The surface this nanobody covers on uroporphyrinogen-III synthase from Sphingomonadales is made of several loops, short stretches of strand and the end of a helix. All structures here are computer models, and every effect on binding is predicted from them rather than measured.

Target sequence: MRPLLIIRPEPGNAETAARARAFELDTRCIPLFEVRPVPWSPPDPAPYVGVLLTSASALRTAGPELARYLHLPAFAVGGTTARLARDAGFHSVVVGESDVTRLMGKIATLGLHRLLHFCGKDVRSFDPYGIVIDRCIVYASEAIEPPETFRSALAEGPVAMVHSPLAAVRLAELVEPESRAHIALVAISANAAGAAGQGWEVVAIASQPRDEAILEAAARLCR

Starting nanobody: EVQLVESGGGLVQAGGSLRLSCAASGRTLSILFNGWFRQAPGKERTFVARIMSSGGSTYYADSVKGRFTISRDNAKNTVYLQMNSLKPEDTAIYYCAALALKNPESLEAYWGQGTQVTVSS

In silico complex, binder last:
């Protein structure tokens, strides 16, 4: 069985590895990024009917100014983000699917017109369904120096998971072109796959932009 | 199950005032906000005003800001829209709405039947 290389930042790295256990995959957990807070100016909460939270990282990094928005309903993508929103003190938390596009579709049927989105610097686009989304960037994923174990993991000819175009670019920077032929990629999206460049043994794309779907594709490649 | 009943609509001359009421009855739900929307003849329903259950903050469409006031009387389970300085372009069916948690995973919108407001010049 080929090992599965997981490079997303913590705590997502450990979470993907835990899910990989259900697929009986042999994992190498080597984050190539860490999540860091960025300074932000709190917008006036008055225009907003709610807060959109598409990643738990926003809740971990926003800091004390988040208290200005706790009276607004929080629309959280996924259960982890919802739990952290309740822990942060949001009075009302709506848990959506892990897919932000489906959550936005449901929100749009409710007549909501304007949301504040606490997000990362490299947040992915999604269909807002006519809702005005004002972004407030509160964190960034920053590249880190890979540990020595990274080179050992690459030498095993792994299946590498890329959860973003940023991760794909970083992996391509760190893997010499001649070495790519021994590494299979599994990407969360076509944009992430394209960002990795050429030379990889095989490239598979998840059927949906969800961790379970990319793991399903990875499992097929690891066997 | 929640029912919303609007009242207070009618015919009024430009520059006049009306007060709309929205009485809620039925099962208690976790209400996130109450709002007013309107639909002019041949147009889509548009936002007018909302009031948040937590904190009581209000927000208004630009077209009504300074003229309309939303308020809530929690003891009567009633939301009001005070409409002053009415203009012919305010002519519409006015709907009240409540957005509530049905359960931790879902929201549900409850809508009234609407009340006609006609502003003559």
């Amino acid at each position: 069985m080929r090992p599965l290389l997981i490079i997303r930042p913590e705590p997502g790295n450990a979470e993907t590895a835990a899910r990989a256990r259900a697929f009986e995959l042999d994992t190498r957990c080597i984050p190539l990024f860490e999540v860091r807070p960025v300074p932000w100016s709190p917008p006036d909460p008055a225009p907003y009917v709610g807060v959109l939270l598409t990643s738990a990282s926003a809740l971990r990094t926003a800091g004390p100014e988040l208290a200005r928005y706790l009276h607004l309903p929080a629309f959280a993508v996924g259960g982890t983000t919802a739990r952290l929103a309740r822990d942060a003190g949001f009075h009302s938390v709506v848990v959506g699917e892990s897919d932000v596009t489906r959550l936005m579709g449901k929100i749009a049927t409710l007549g909501l017109h304007r949301l504040l989105h606490f997000c990362g610097k490299d947040v992915r686009s999604f269909d807002p369904y006519g809702i005005v989304i004002d972004r407030c960037i509160v964190y960034a994923s920053e590249a880190i120096e890979p540990p020595e174990t990274f080179r050992s993991a690459l030498a095993e000819g792994p299946v590498a998971m890329v959860h973003s175009p940023l991760a794909a670019v970083r992996l391509a920077e760190l893997v010499e072109p001649e070495s790519r032929a021994h590494i299979a990629l599994v990407a969360i999206s076509a944009n992430a796959a394209g960002a990795a460049g050429q030379g990889w043994e095989v490239v598979a794309i998840a059927s949906q932009p969800r961790d379970e779907a990319i793991l399903e594709a990875a499992a097929r490649l690891c066997r | 199950e929640v029912q919303l009943v609007e009242s207070g609509g009618g015919l009024v001359q430009a520059g006049g005032s009306l007060r709309l009421s929205c009485a809620a009855s039925g099962r208690t739900l976790s209400i996130l906000f109450n709002g007013w929307f309107r639909q002019a003849p041949g147009k889509e329903r548009t936002f007018v005003a909302r009031i948040m259950s937590s904190g009581g903050s209000t927000y208004y469409a630009d077209s009504v800001k300074g003229r309309f006031t939303i308020s809530r009387d929690n003891a009567k389970n009633t939301v009001y829209l005070q409409m002053n300085s009415l203009k012919p372009e305010d002519t519409a069916i006015y709907y009240c709405a409540a957005l509530a948690l049905k359960n931790p995973e879902s929201l549900e919108a409850y809508w009234g039947q609407g009340t006609q407001v006609t502003v003559s010049s």

Numbering runs sequentially along each chain, with no antibody scheme, and residues belong to the binder unless marked as the target's. Each design is built on, and compared with, the best so far, called the incumbent.

Is R50T expected to enhance or reduce affinity? It is expected to reduce it. A long, positive side chain in CDR2 becomes short and neutral, but neither this design nor the start docks reliably, so no contact explains the decline.

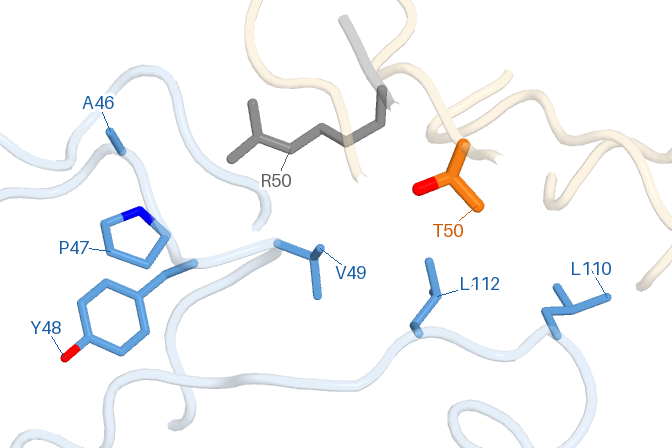
R50T is shown near target A46, Y48 and V49, with the old side chain gray, the new one orange and target residues blue. Throughout, dashed lines are the polar contacts of just the one model drawn; only those that persist from model to model count as bonds in the text.

Would S54V leave the nanobody binding any differently? Yes, more strongly by prediction, and it becomes the incumbent. The binder now has a well-defined pose, with this CDR2 valine against target H71 and H91. A small nonpolar group plausibly suits those rings better than a hydroxyl does.

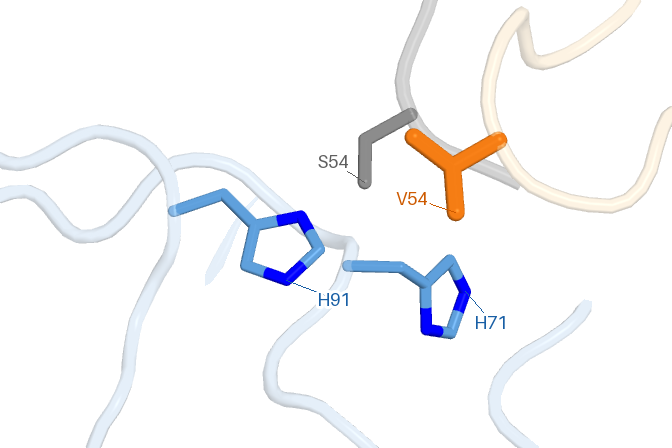
S54V is shown with target H71 and H91.

If you tried L32Y/L99F/L107M, what would you anticipate? The models give a large decline. In the incumbent, L32 in CDR1 rests on target P73 and L107 in CDR3 on target F75 and V94, while L99 has no steady partner. The mutant loses its defined pose, perhaps because the new rings crowd the interface, though no single mutation can be blamed.

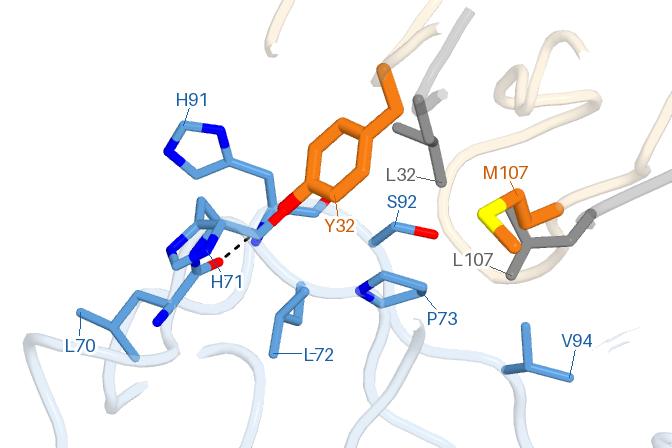
L32Y and L107M are shown near target P73, H91 and V94.

Does L32V/R50L/Y59L/L99A make a better binder? No, it is predicted to make a far worse one, with no reliable placement. Leucine cannot reproduce the hydrogen bonds from R50 to the backbone of target A46 and Y48. The design also removes the Y59 ring from target A46 and P47 and shortens L32 beside target P73, so several losses may add up.

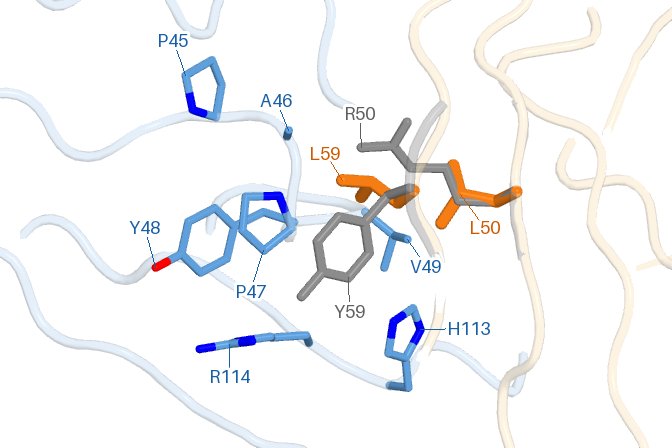
Y59L and R50L are overlaid on the incumbent's pose near target A46, P47 and Y48.

Were the binder to carry V54I/Y59W/L99R/A109V, how would it fare? Likely far worse than the incumbent. Three contacting residues grow: V54 against target H71 and H91, Y59 against target A46 and P47, and A109 against target L110. Position 99 also gains a charge, and either bulk or charge could explain why no clear pose emerges.

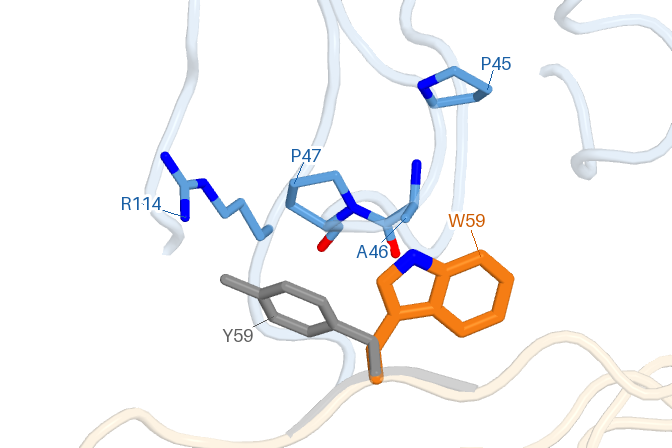
Y59W is overlaid on the incumbent's pose near target A46, P47 and R114.

Should F33Y raise or lower affinity? It is expected to lower it, so F33 stays for this round. Either ring lies against target V49 and L112, and L99 now reaches target L112 too. The added hydroxyl finds no hydrogen bond on the target, so it may be shedding water without compensation.

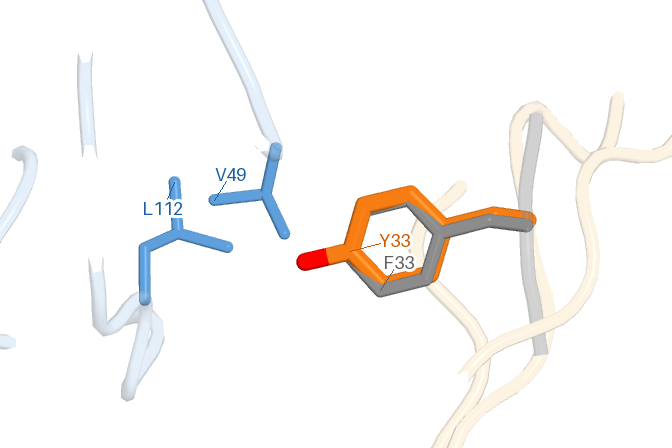
F33Y is shown with target V49 and L112.

Would L99T change how the nanobody binds? Yes, it is predicted to bind more strongly, and the mutation is kept. Where leucine has no lasting contact, this CDR3 threonine hydrogen-bonds to the backbone of target L110.

The pose shifts as well. Framework F37 meets target G111, and Y59 leaves target A46 to lean on target H113 and hydrogen-bond to target R114, while V54 loses target H71. The gain may reflect both the new bond and this reseating.

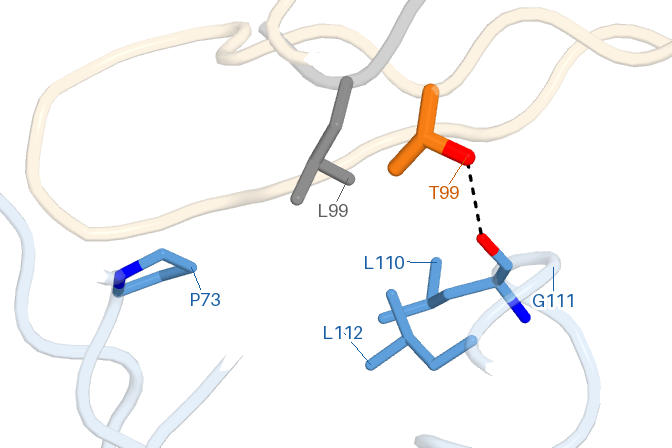
L99T is shown with target P73, L110, G111 and L112.

What would you anticipate from F33Y/A100V/A109G? The prediction is an improvement, and all three carry forward. Y33 keeps the ring's contacts with target V49 and L112, adds target P73, and this time hydrogen-bonds to the backbone of target V49. Position 100 has no steady contact before or after, and G109 only grazes target T109 and L110, where alanine sits against the latter.

Elsewhere, F37 replaces Y59 against target H113, T99 reaches target L112, and the P104 backbone bonds to target S92. A satisfied hydroxyl may be why tyrosine is now acceptable, but the companion mutations and the earlier L99T prevent giving it sole credit.

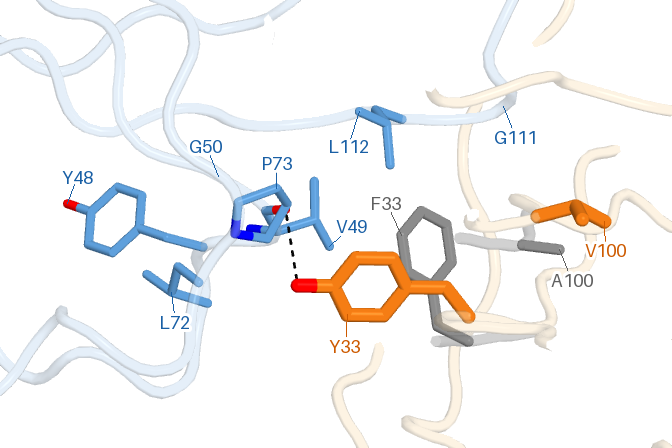
F33Y and A100V are shown near target V49, P73 and L112.

Does E105T improve the binder? No, it is predicted to be about the same, and the incumbent stays. Glutamate forms a salt bridge with target R86, whereas threonine merely brushes target V93 and V94. The bridge seems to be worth little, as is common for charge pairs that compete with water.

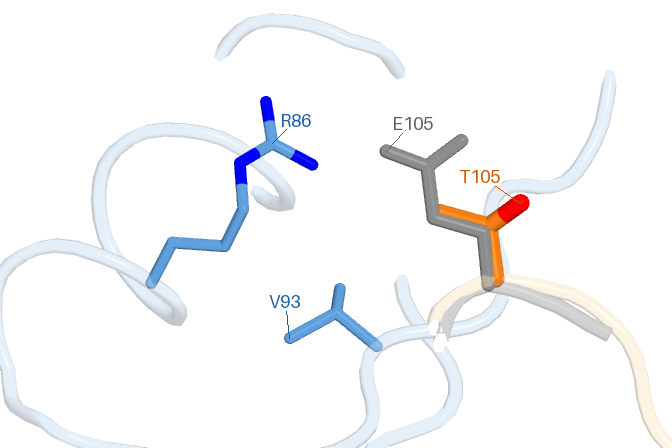
E105T is shown with target R86 and V93.

How would a binder carrying R50E/M52R/G55D/N103S fare? Likely better, and it becomes the incumbent. Position 50 gives up its bond to the backbone of target A46 and its contact with target V49, lying instead against target H113. R52, replacing a methionine that hardly reaches target H71, bonds to the backbone of target A46 and Y48. In effect the arginine, a good donor for backbone carbonyls, moves along CDR2.

Position 55 still has no steady partner, and S103 gains only a faint touch on target S92. Y59 trades its bond to target R114 for one to the backbone of target A46, and E105 loses its salt bridge. The relocated arginine is a plausible cause of the gain, but it is not tested alone.

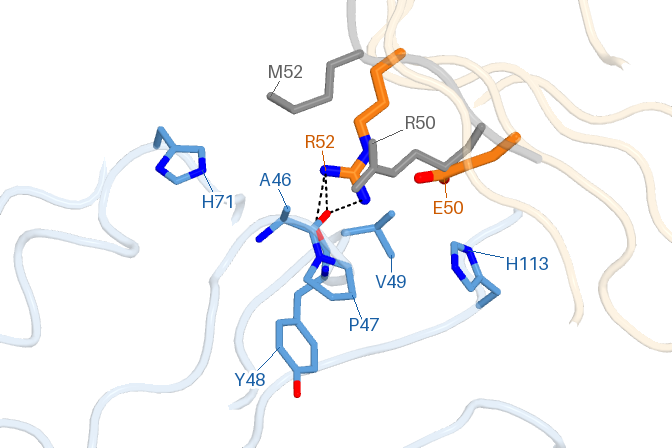
R50E and M52R are shown near target A46, Y48, H71 and H113.

Is L32K/E50R/L101R/L107A expected to enhance or reduce affinity? To reduce it greatly, leaving no dependable pose. Alanine removes most of the side chain that L107 sets against target P73, F75 and L110. Positive charges also replace E50 beside target H113 and two leucines that skim target P73 and S92. Lost packing, added charge or both could be responsible.

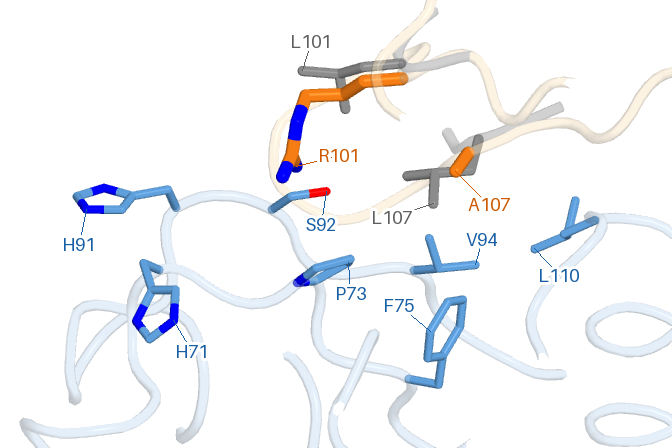
L107A and L101R are overlaid on the incumbent's pose near target P73, F75, S92 and L110.

Would T99F alter binding? Yes, the modelled binding is far weaker and the pose is no longer defined. Phenylalanine cannot make threonine's hydrogen bond to the backbone of target L110, and its ring is probably too large for the space beside target L112.

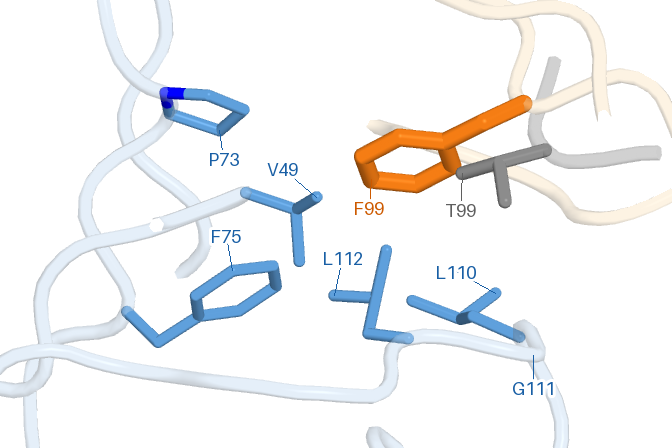
T99F is shown among target V49, P73, F75, L110 and L112.

If you tried T99G, what would you expect? A large predicted decline, again without a settled pose. Glycine cannot crowd anything, but it forfeits both the bond to target L110 and the contact with target L112. With leucine and phenylalanine also trailing threonine, the position appears to favor a compact side chain bearing a hydroxyl.

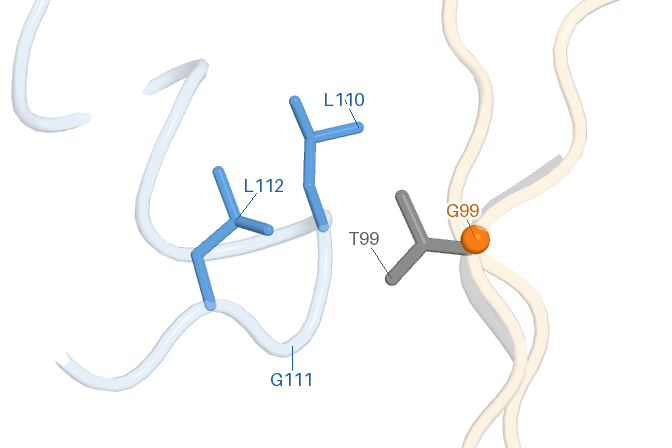
T99G is shown with target L110, G111 and L112.

Does Y33H make a better binder? No, a worse one by prediction. Histidine still lies on target V49, but loses the bond to its backbone and the contact with target L112. The smaller ring probably lacks the reach to do all that tyrosine does here.

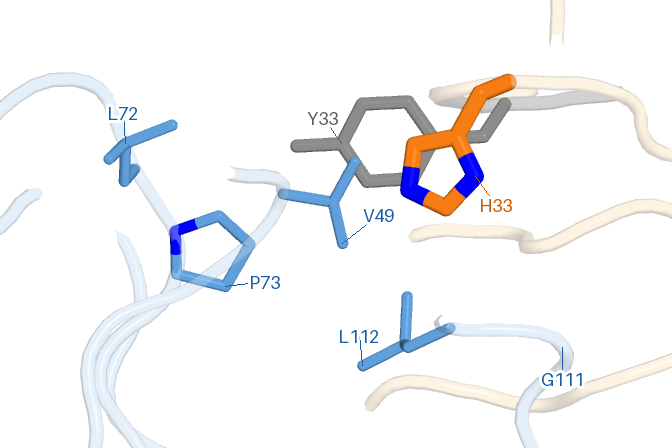
Y33H is shown near target V49, P73 and L112.

With P104S/E105L/S106F/E108L, how would the binder compare with the incumbent? Likely far worse, with no convincing docked arrangement. The P104 backbone bonds to target S92 and V93, while the other three residues only skim target V93, V94 or L110. Serine retains a backbone carbonyl, so the harm may come from losing proline's rigidity or from adding three nonpolar side chains to the loop.

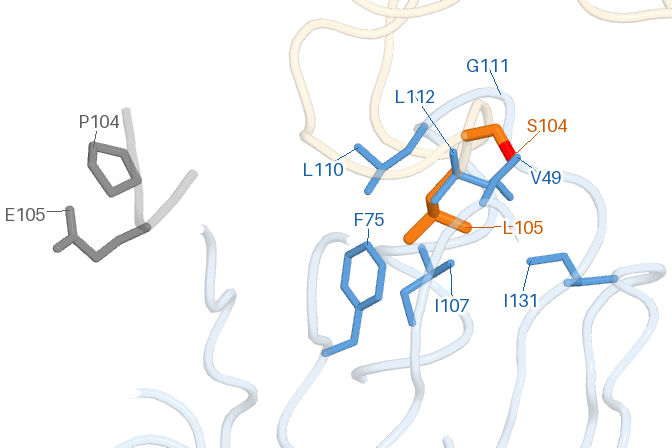
P104S and E105L are overlaid on the incumbent's pose, with target F75, I107 and L110 drawn.

Should E50A/Y59I/L101H/E105I strengthen or weaken affinity? It is expected to weaken it sharply, and the placement becomes uncertain. L101 and E105 have only marginal contacts, but E50 rests on target H113, and Y59 both covers target A46 and P47 and bonds to that loop's backbone. Those two losses are the likelier causes, though neither is isolated.

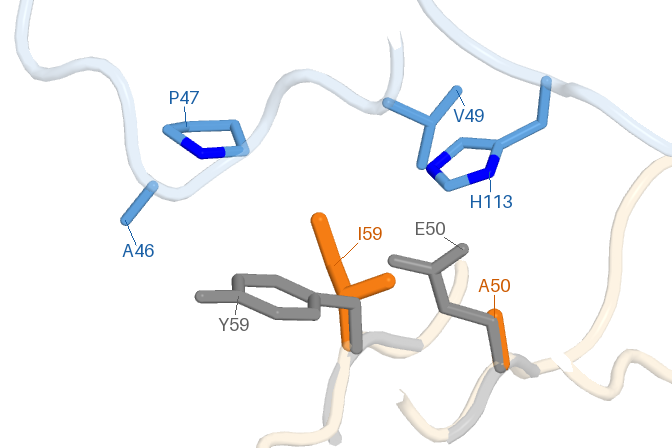
Y59I and E50A are overlaid on the incumbent's pose near target A46, P47 and H113.

Would Y33V/Y59L/L107N/E108Q bind any differently? Yes, far more weakly in the models, which find no consistent pose. Positions 33 and 59 lose the hydroxyls suited to bonding with the backbone of target V49 and A46, and a polar amide replaces the leucine on target P73, F75 and L110. E108 only grazes target L110, so its mutation may matter least.

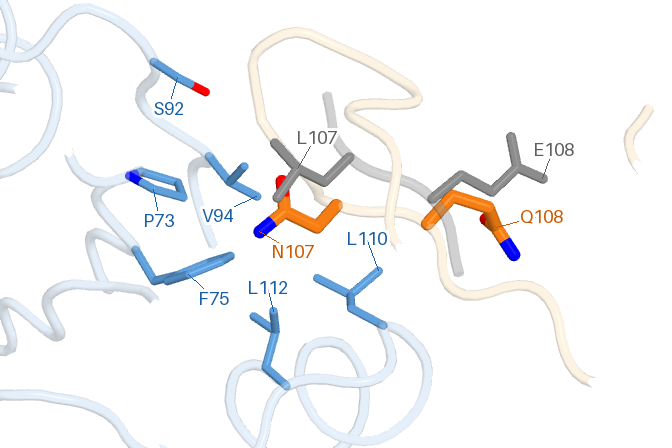
L107N and E108Q are overlaid on the incumbent's pose near target P73, F75 and L110.

The best design overall carries F33Y/R50E/M52R/S54V/G55D/L99T/A100V/N103S/A109G. It is predicted to bind far better than the start, through a confidently modelled interface.

Final nanobody: EVQLVESGGGLVQAGGSLRLSCAASGRTLSILYNGWFRQAPGKERTFVAEIRSVDGSTYYADSVKGRFTISRDNAKNTVYLQMNSLKPEDTAIYYCAATVLKSPESLEGYWGQGTQVTVSS

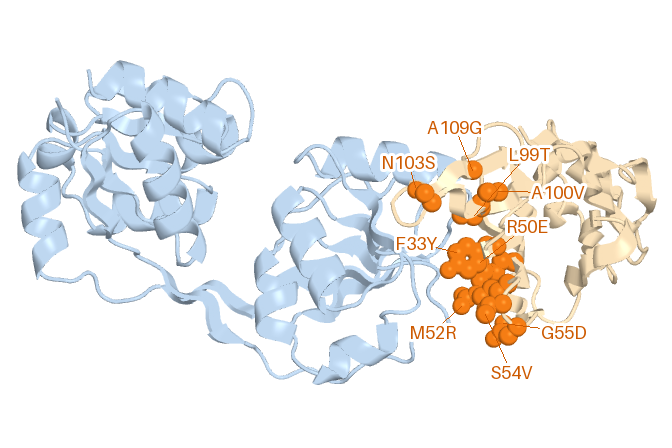
The final complex is shown with the target pale blue, the binder pale orange and the side chains that differ from the start as orange spheres.

On this target, the predictions favor hydrogen bonds to loop backbone, supported by nonpolar packing. The clearest preference is for threonine at 99, bonding to target L110. Tyrosine suits position 33 when its hydroxyl reaches target V49, while arginine at 52 and tyrosine at 59 hold the target loop from A46 to Y48. Leucine at 107 covers target P73, F75 and L110, and proline at 104 presents its backbone to target S92 and V93, although support for these last four positions comes only from combined mutations.

Valine at 54 helps the pose first take shape. E50 and framework F37, F47 and W111 complete the interface around target T109, G111 and H113, whereas a salt bridge to target R86 appears dispensable. The predictions argue against a bulky or absent side chain at 99, a shorter ring or unpartnered hydroxyl at 33, and sets of mutations that strip away Y59, P104 or L107.